Scientist: The target is a polyketide cyclase from Actinomycetota: MRTLASVTRESSASPSAFYARWVDHDSWREWSPDTEWARVEGEVRRGARGILKPVGGPRTAFEISELEPDRVYTDVSRMPGARLTFRHEVEPTPGGSRLTVLVTLEGPLSWLWARTAFAGFERSVPADLDRLVALVEAVHAR

The starting binder is a nanobody, numbered sequentially along its chain: DVQLQASGGGSVQAGGSLRLSCVASQNVSSLDVVGWYRQVPGSQRERVALIFKDFIGYAGSVEGRFTISRDNAKNSIYLQMNNLKPEDSAVYYCRAISDGSYWGQGTQVTVSS

Predicted starting complex, target first:
């Protein structure tokens, strides 16, 4: 297992505001510029399958592996020789929320994917979380 | 990488005004988020104002008194602070988000009663 990114942020917005963004796949491109689109077949639920289309890359199938309202959203993408897991967690704090995003890569070809397609995640994953926080706080300000 | 240089802090009496400026090392029109945050000792930095695309957000405590703006020609972000109160005293930081999150050096604002 390789950890590609692990990031924690605080926000004045509520946990439900962040969870709502994670389960709204159409909105992902608003805060993740490397995402062209993402969609889930049917209802968003644990075990639901979807397709993510990254900018400059092929469509990637994913599955929602963890889903706890207002707390956890996890997706797992599968590719040849590896699987990529994005775990999003939000906890309530006295000032609002604490957010954690953990990105891990597993499988016999993980080393190759980590050095190629996913080489930039240590910068882009924190930047995406910072954009998400800014977006939610801008909308929530009034 | 984006470098940010904040200025314009100082001391004023309550009811006064200050204008903070922040010069960016790259074109501010290419930044996804620009904003101003503040910090009093012993507390976390709090959002004062930010611009995200077409959205502008203010902290409730400053709404109607503070105005954030940007000037693409000067690569600058401004915070106009009017009707200042003692509780506005803090170190103010400008911030930009692009390929990462970047912070300027702080500028002290002190409001005396």

Where does it sit?

Colleague: Mainly along a target helix running from R123 to V139, charged at R123, D130, R131 and E137, and nonpolar at A134, L135, A138 and V139. The nanobody's CDR2 covers the nonpolar stretch, while CDR1 and CDR3 meet the charges around R131. All structures and outcomes here are model predictions, untested by experiment.

Scientist: With that design as the reference, what does F55Y in CDR2 do?

Colleague: Predicted binding is about the same, so the reference stays. F55 rests against target V139. Tyrosine adds a hydroxyl to that ring, but the mutant's pose is too uncertain to say what it meets.

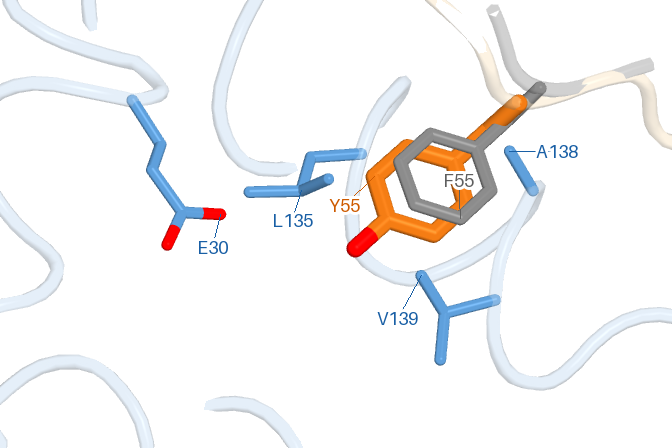
F55Y near target L135, A138 and V139, with the old side chain gray, the new one orange and target residues blue. In every panel, a dashed line is a polar contact in that particular model; a bond that most other predictions lack is treated as absent in the text.

Scientist: And L31F, in CDR1?

Colleague: It is predicted to bind more weakly and is dropped. L31 has no lasting target contact and the mutant has no reliable pose, so contacts don't explain the loss.

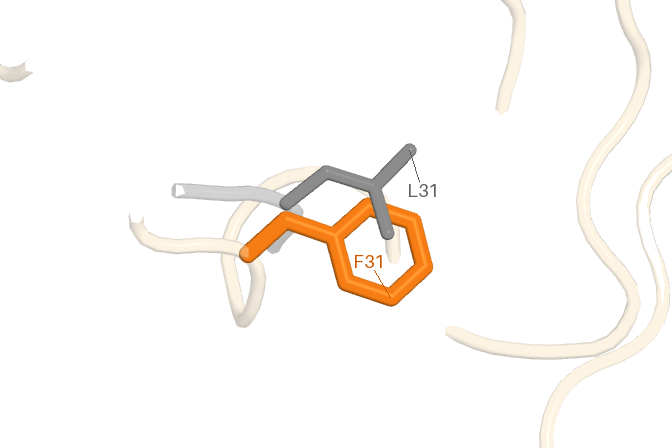
L31F, with no target residue close enough to draw.

Scientist: What about D32T+R95F?

Colleague: The predicted effect is negative. In the reference, D32 in CDR1 forms a salt bridge with target R131, and R95 in CDR3 forms one with target D130. The mutant cannot be placed with confidence. Removing both charges plausibly costs those pairings, though their shares can't be separated.

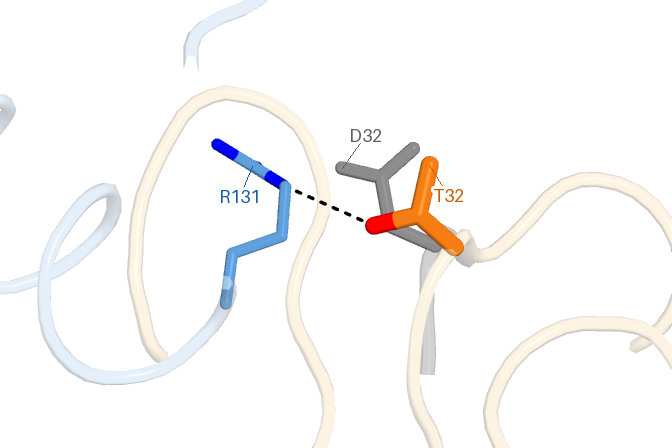
The D32T substitution beside target R131.

Scientist: How does F55I+G100E fare?

Colleague: It is predicted to bind much more tightly and becomes the reference. Position 55 trades a ring against target V139 for a branched aliphatic chain against A138. In CDR3, G100 only grazes target A127, whereas E100 lies against target R123 and forms a salt bridge with it. Both suit their surroundings, and either could be behind the gain.

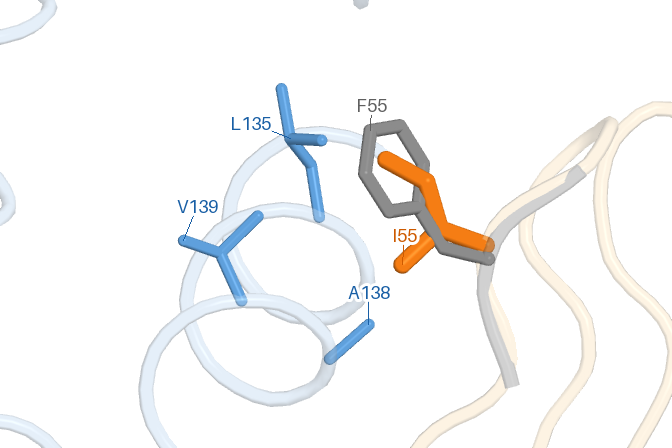
The F55I substitution with target L135, A138 and V139.

Scientist: What happens with D54T, in CDR2?

Colleague: This mutant is predicted to bind more tightly, and it takes over as the reference. Neither side chain keeps a target contact, so any benefit is presumably indirect, perhaps through loop shape or the removal of a negative charge.

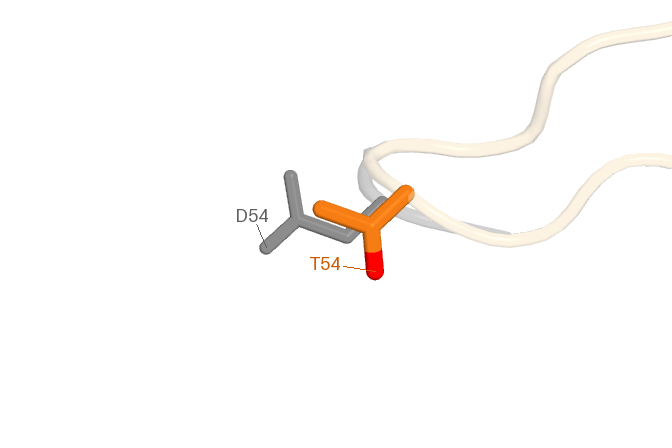
D54T, with no target residue within drawing range.

Scientist: And L50V+R95M?

Colleague: The predicted effect is strongly negative. L50 in CDR2 fits against target A134 and A138, while the shorter valine just brushes A134. Uncharged methionine loses R95's salt bridge to target D130. The binder's S101 gains a hydrogen bond to D130, which apparently doesn't make up for the losses.

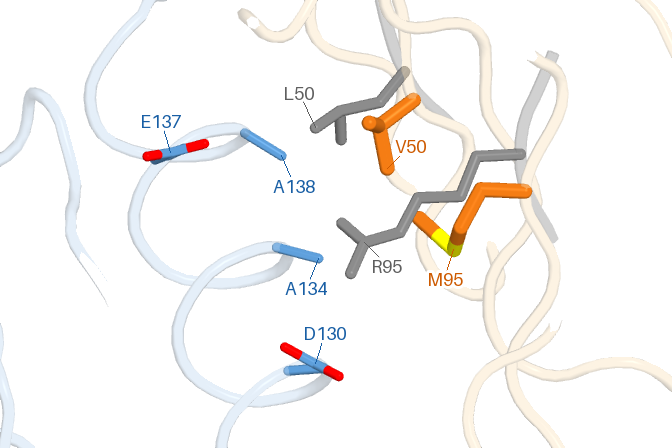
L50V+R95M with target D130, A134, E137 and A138.

Scientist: What does I56T+G57I do in CDR2?

Colleague: It is predicted to bind far more weakly. I56 lightly touches target A138 and R142, and G57 skims A138 and A141. No dependable pose emerges for the mutant. There may be no room for a side chain at 57, but the threonine could also contribute.

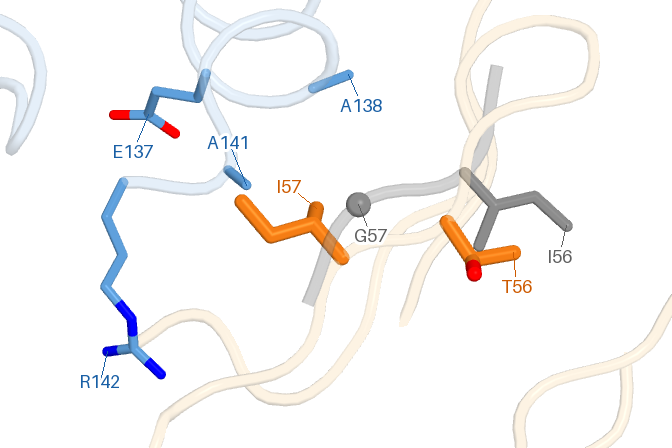
I56T+G57I near target E137, A138, A141 and R142.

Scientist: How about S98Q, in CDR3?

Colleague: Predicted binding is essentially unchanged, and S98 stays. Both residues hydrogen-bond to target R131 through their own backbone, which may be why this side-chain swap matters little.

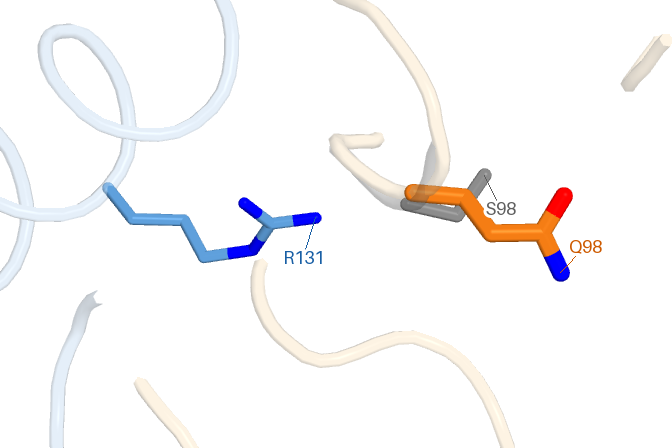
S98Q beside target R131.

Scientist: And I56Y?

Colleague: The predicted effect is positive, making this the reference, with I55, T54 and E100 carried along. Tyrosine keeps the faint contact with target A138 and loses the one with R142. Those contacts don't account for the improvement.

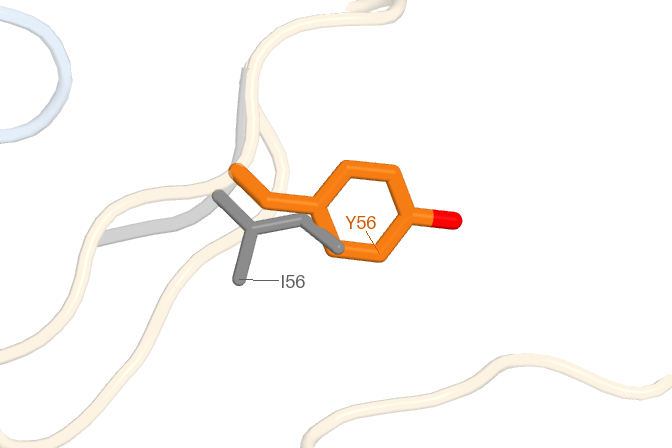
I56Y, with no target residue near enough to show.

Scientist: What about G57F?

Colleague: That mutant is predicted to bind much more weakly. Glycine just reaches target A138, and with phenylalanine the pose becomes uncertain. Taken with the earlier mutant containing G57I, this suggests the position needs glycine's small size or backbone freedom.

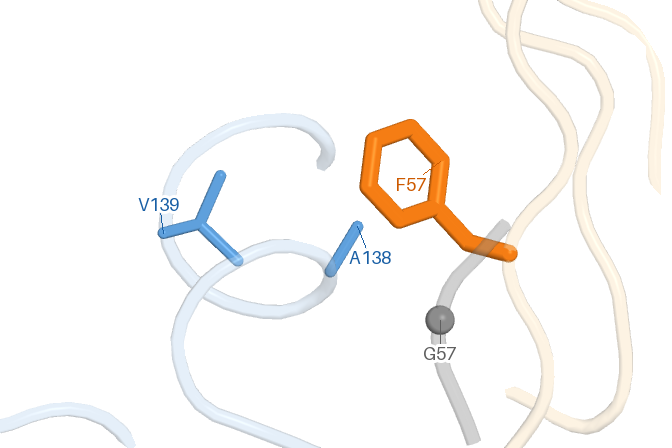
G57F near target A138 and V139.

Scientist: What comes of I55V+D99W?

Colleague: A large drop in predicted binding. In the reference, I55 nestles against target A138 and V139, while D99 in CDR3 only grazes target R123, A127 and R131. The mutant has no trustworthy pose. Valine shortens a nonpolar contact residue, and tryptophan replaces an acid near arginines with a bulky ring, so either could hurt.

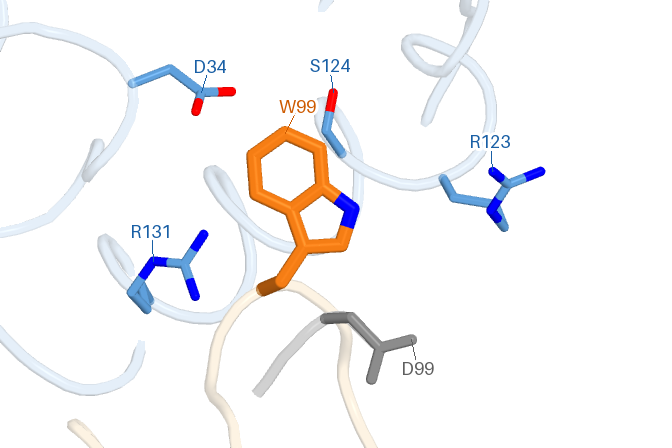
The D99W substitution with target D34, R123, S124 and R131.

Scientist: And I55N+S98V?

Colleague: It is predicted to bind far more weakly. Polar N55 still meets target V139 but loses A138. V98 keeps the backbone hydrogen bond to target R131, yet the binder's E100 no longer lies against target R123. Both loops are affected, so neither substitution can take the blame alone.

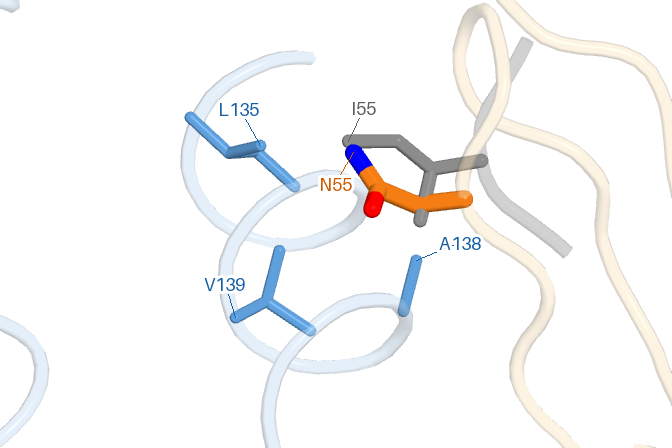
The I55N substitution with target L135, A138 and V139.

Scientist: How does I55V+S101I compare?

Colleague: The predicted effect is strongly negative. I55 covers target A138 and V139, S101 in CDR3 just brushes target D130, and the mutant's placement is unreliable. Both mutants containing V55 fare badly, which casts suspicion on the shorter chain, but each carries another substitution.

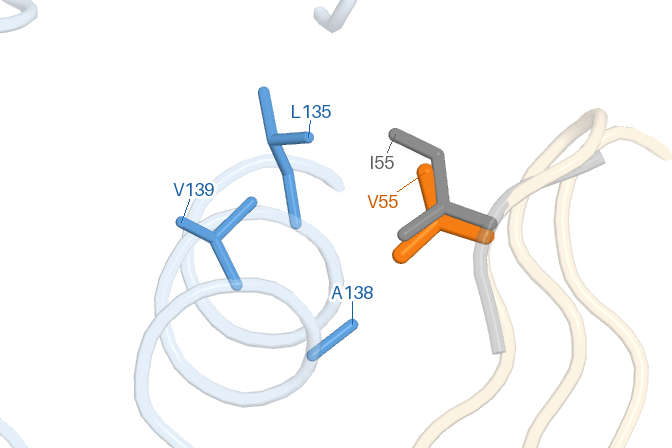
The I55V substitution beside target L135, A138 and V139.

Scientist: What does K53F do, in CDR2?

Colleague: Predicted binding becomes much weaker. K53 hydrogen-bonds to the backbone of target E30, away from the main helix. Phenylalanine has no side-chain donor and finds no lasting contact, so the mutant probably loses an anchor.

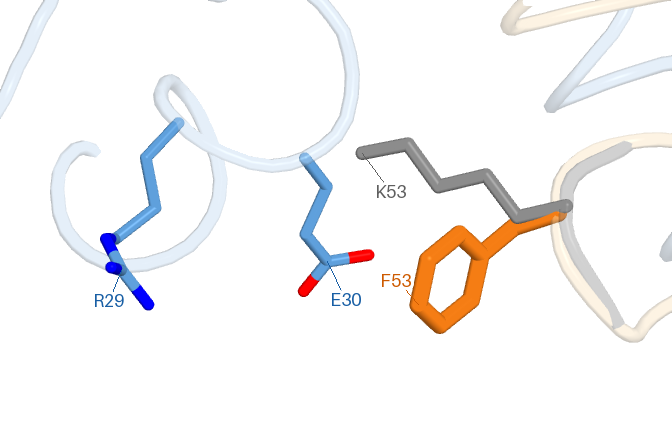
K53F near target R29 and E30.

Scientist: And its neighbor, F52Y?

Colleague: This is predicted to bind far more weakly. F52 sits among target W31, R131, A134 and L135. Tyrosine gains a hydrogen bond to the target's E30 backbone but loses contact with W31. Accommodating the hydroxyl may shift the ring in this largely nonpolar spot, costing more than the bond returns.

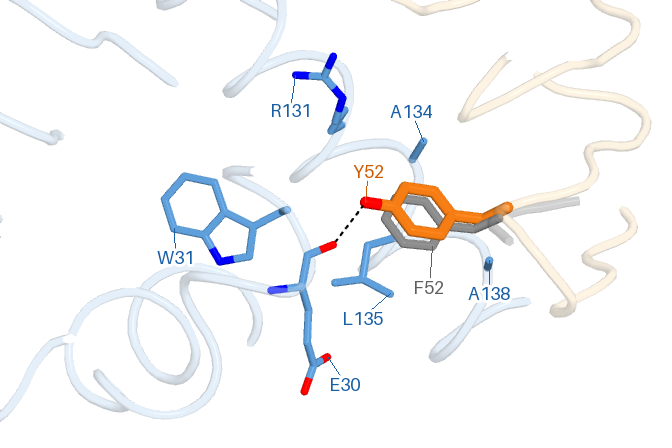
F52Y with target E30, W31, R131, A134, L135 and A138.

Scientist: What about Y58W, also in CDR2?

Colleague: The predicted effect is negative, and large. Y58 makes only marginal contact with target A141, and the mutant can't be positioned reliably. The bigger ring may not fit, but the contacts leave that open.

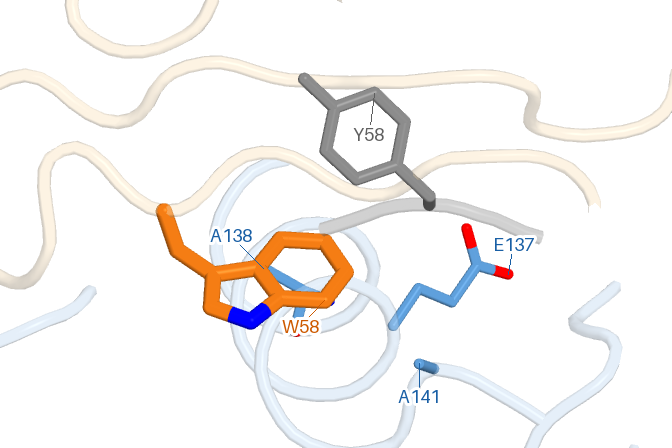
Y58W laid onto the earlier design's pose, near target E137, A138 and A141.

Scientist: How does S101G fare?

Colleague: It is predicted to bind much more weakly. Serine and glycine both just skim target D130, so contacts offer no explanation. Glycine might loosen CDR3.

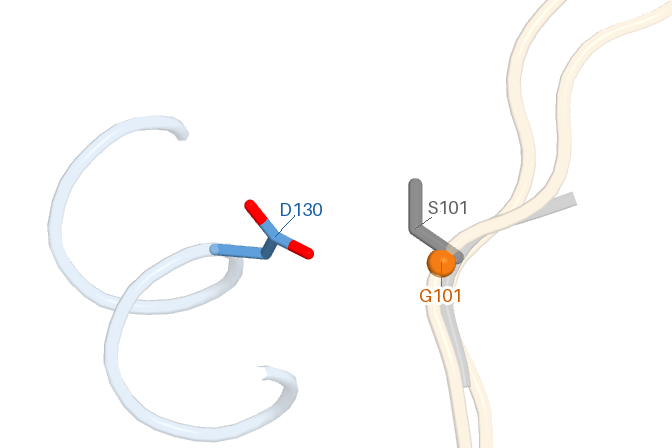
S101G beside target D130.

Scientist: And S101Q?

Colleague: Predicted binding again falls sharply. Glutamine keeps the light touch on target D130 and adds one on target R9. With both smaller and larger residues losing, serine may suit the loop's shape, though the contacts don't show why.

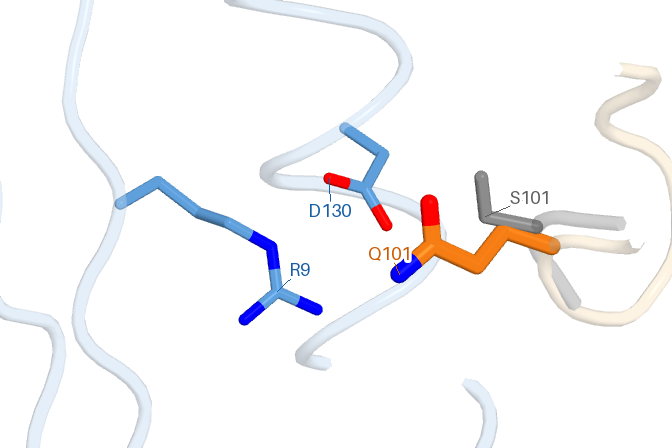
S101Q with target R9 and D130.

Scientist: Which design comes out best overall?

Colleague: The one carrying D54T+F55I+I56Y+G100E: DVQLQASGGGSVQAGGSLRLSCVASQNVSSLDVVGWYRQVPGSQRERVALIFKTIYGYAGSVEGRFTISRDNAKNSIYLQMNNLKPEDSAVYYCRAISDESYWGQGTQVTVSS

It is predicted to bind much more tightly than the start, with moderate confidence in the interface. E100 still lies against target R123, though their salt bridge is absent from this model.

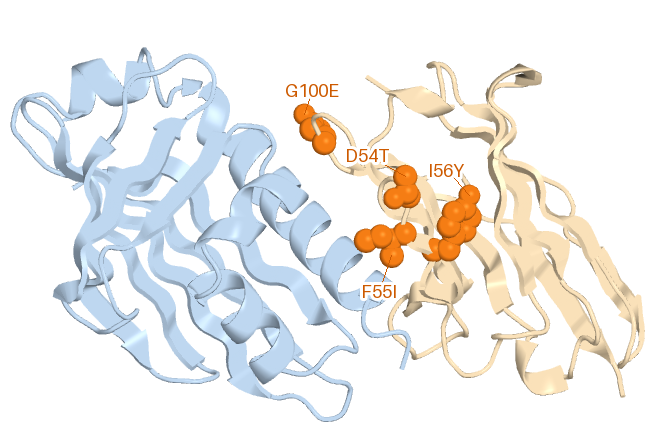
The final complex, with the target pale blue, the binder pale orange and side chains that differ from the start as orange spheres.

Scientist: So what does this target want from a binder?

Colleague: The predictions favor nonpolar side chains over the target's A134, L135, A138 and V139: binder V33, L50, F52 and I55, with F52 also reaching target W31. Around them they favor complementary polar groups: D32 for target R131, R95 for target D130 and K53 for the target's E30 backbone. In CDR3, I97 lies against D130, the backbone at 98 bonds to R131, and E100 meets R123. The support for D32, L50, I55, R95 and E100 comes from paired substitutions, so it is less certain, and V33 and I97 are never varied.

The predictions also favor T54, Y56 and S101, for reasons the contacts don't reveal. They argue against a hydroxyl on the ring at 52, an aromatic in place of K53, extra bulk at 31, 57 or 58 and, more tentatively, shortening 50 or 55 or removing the charges at 32 and 95.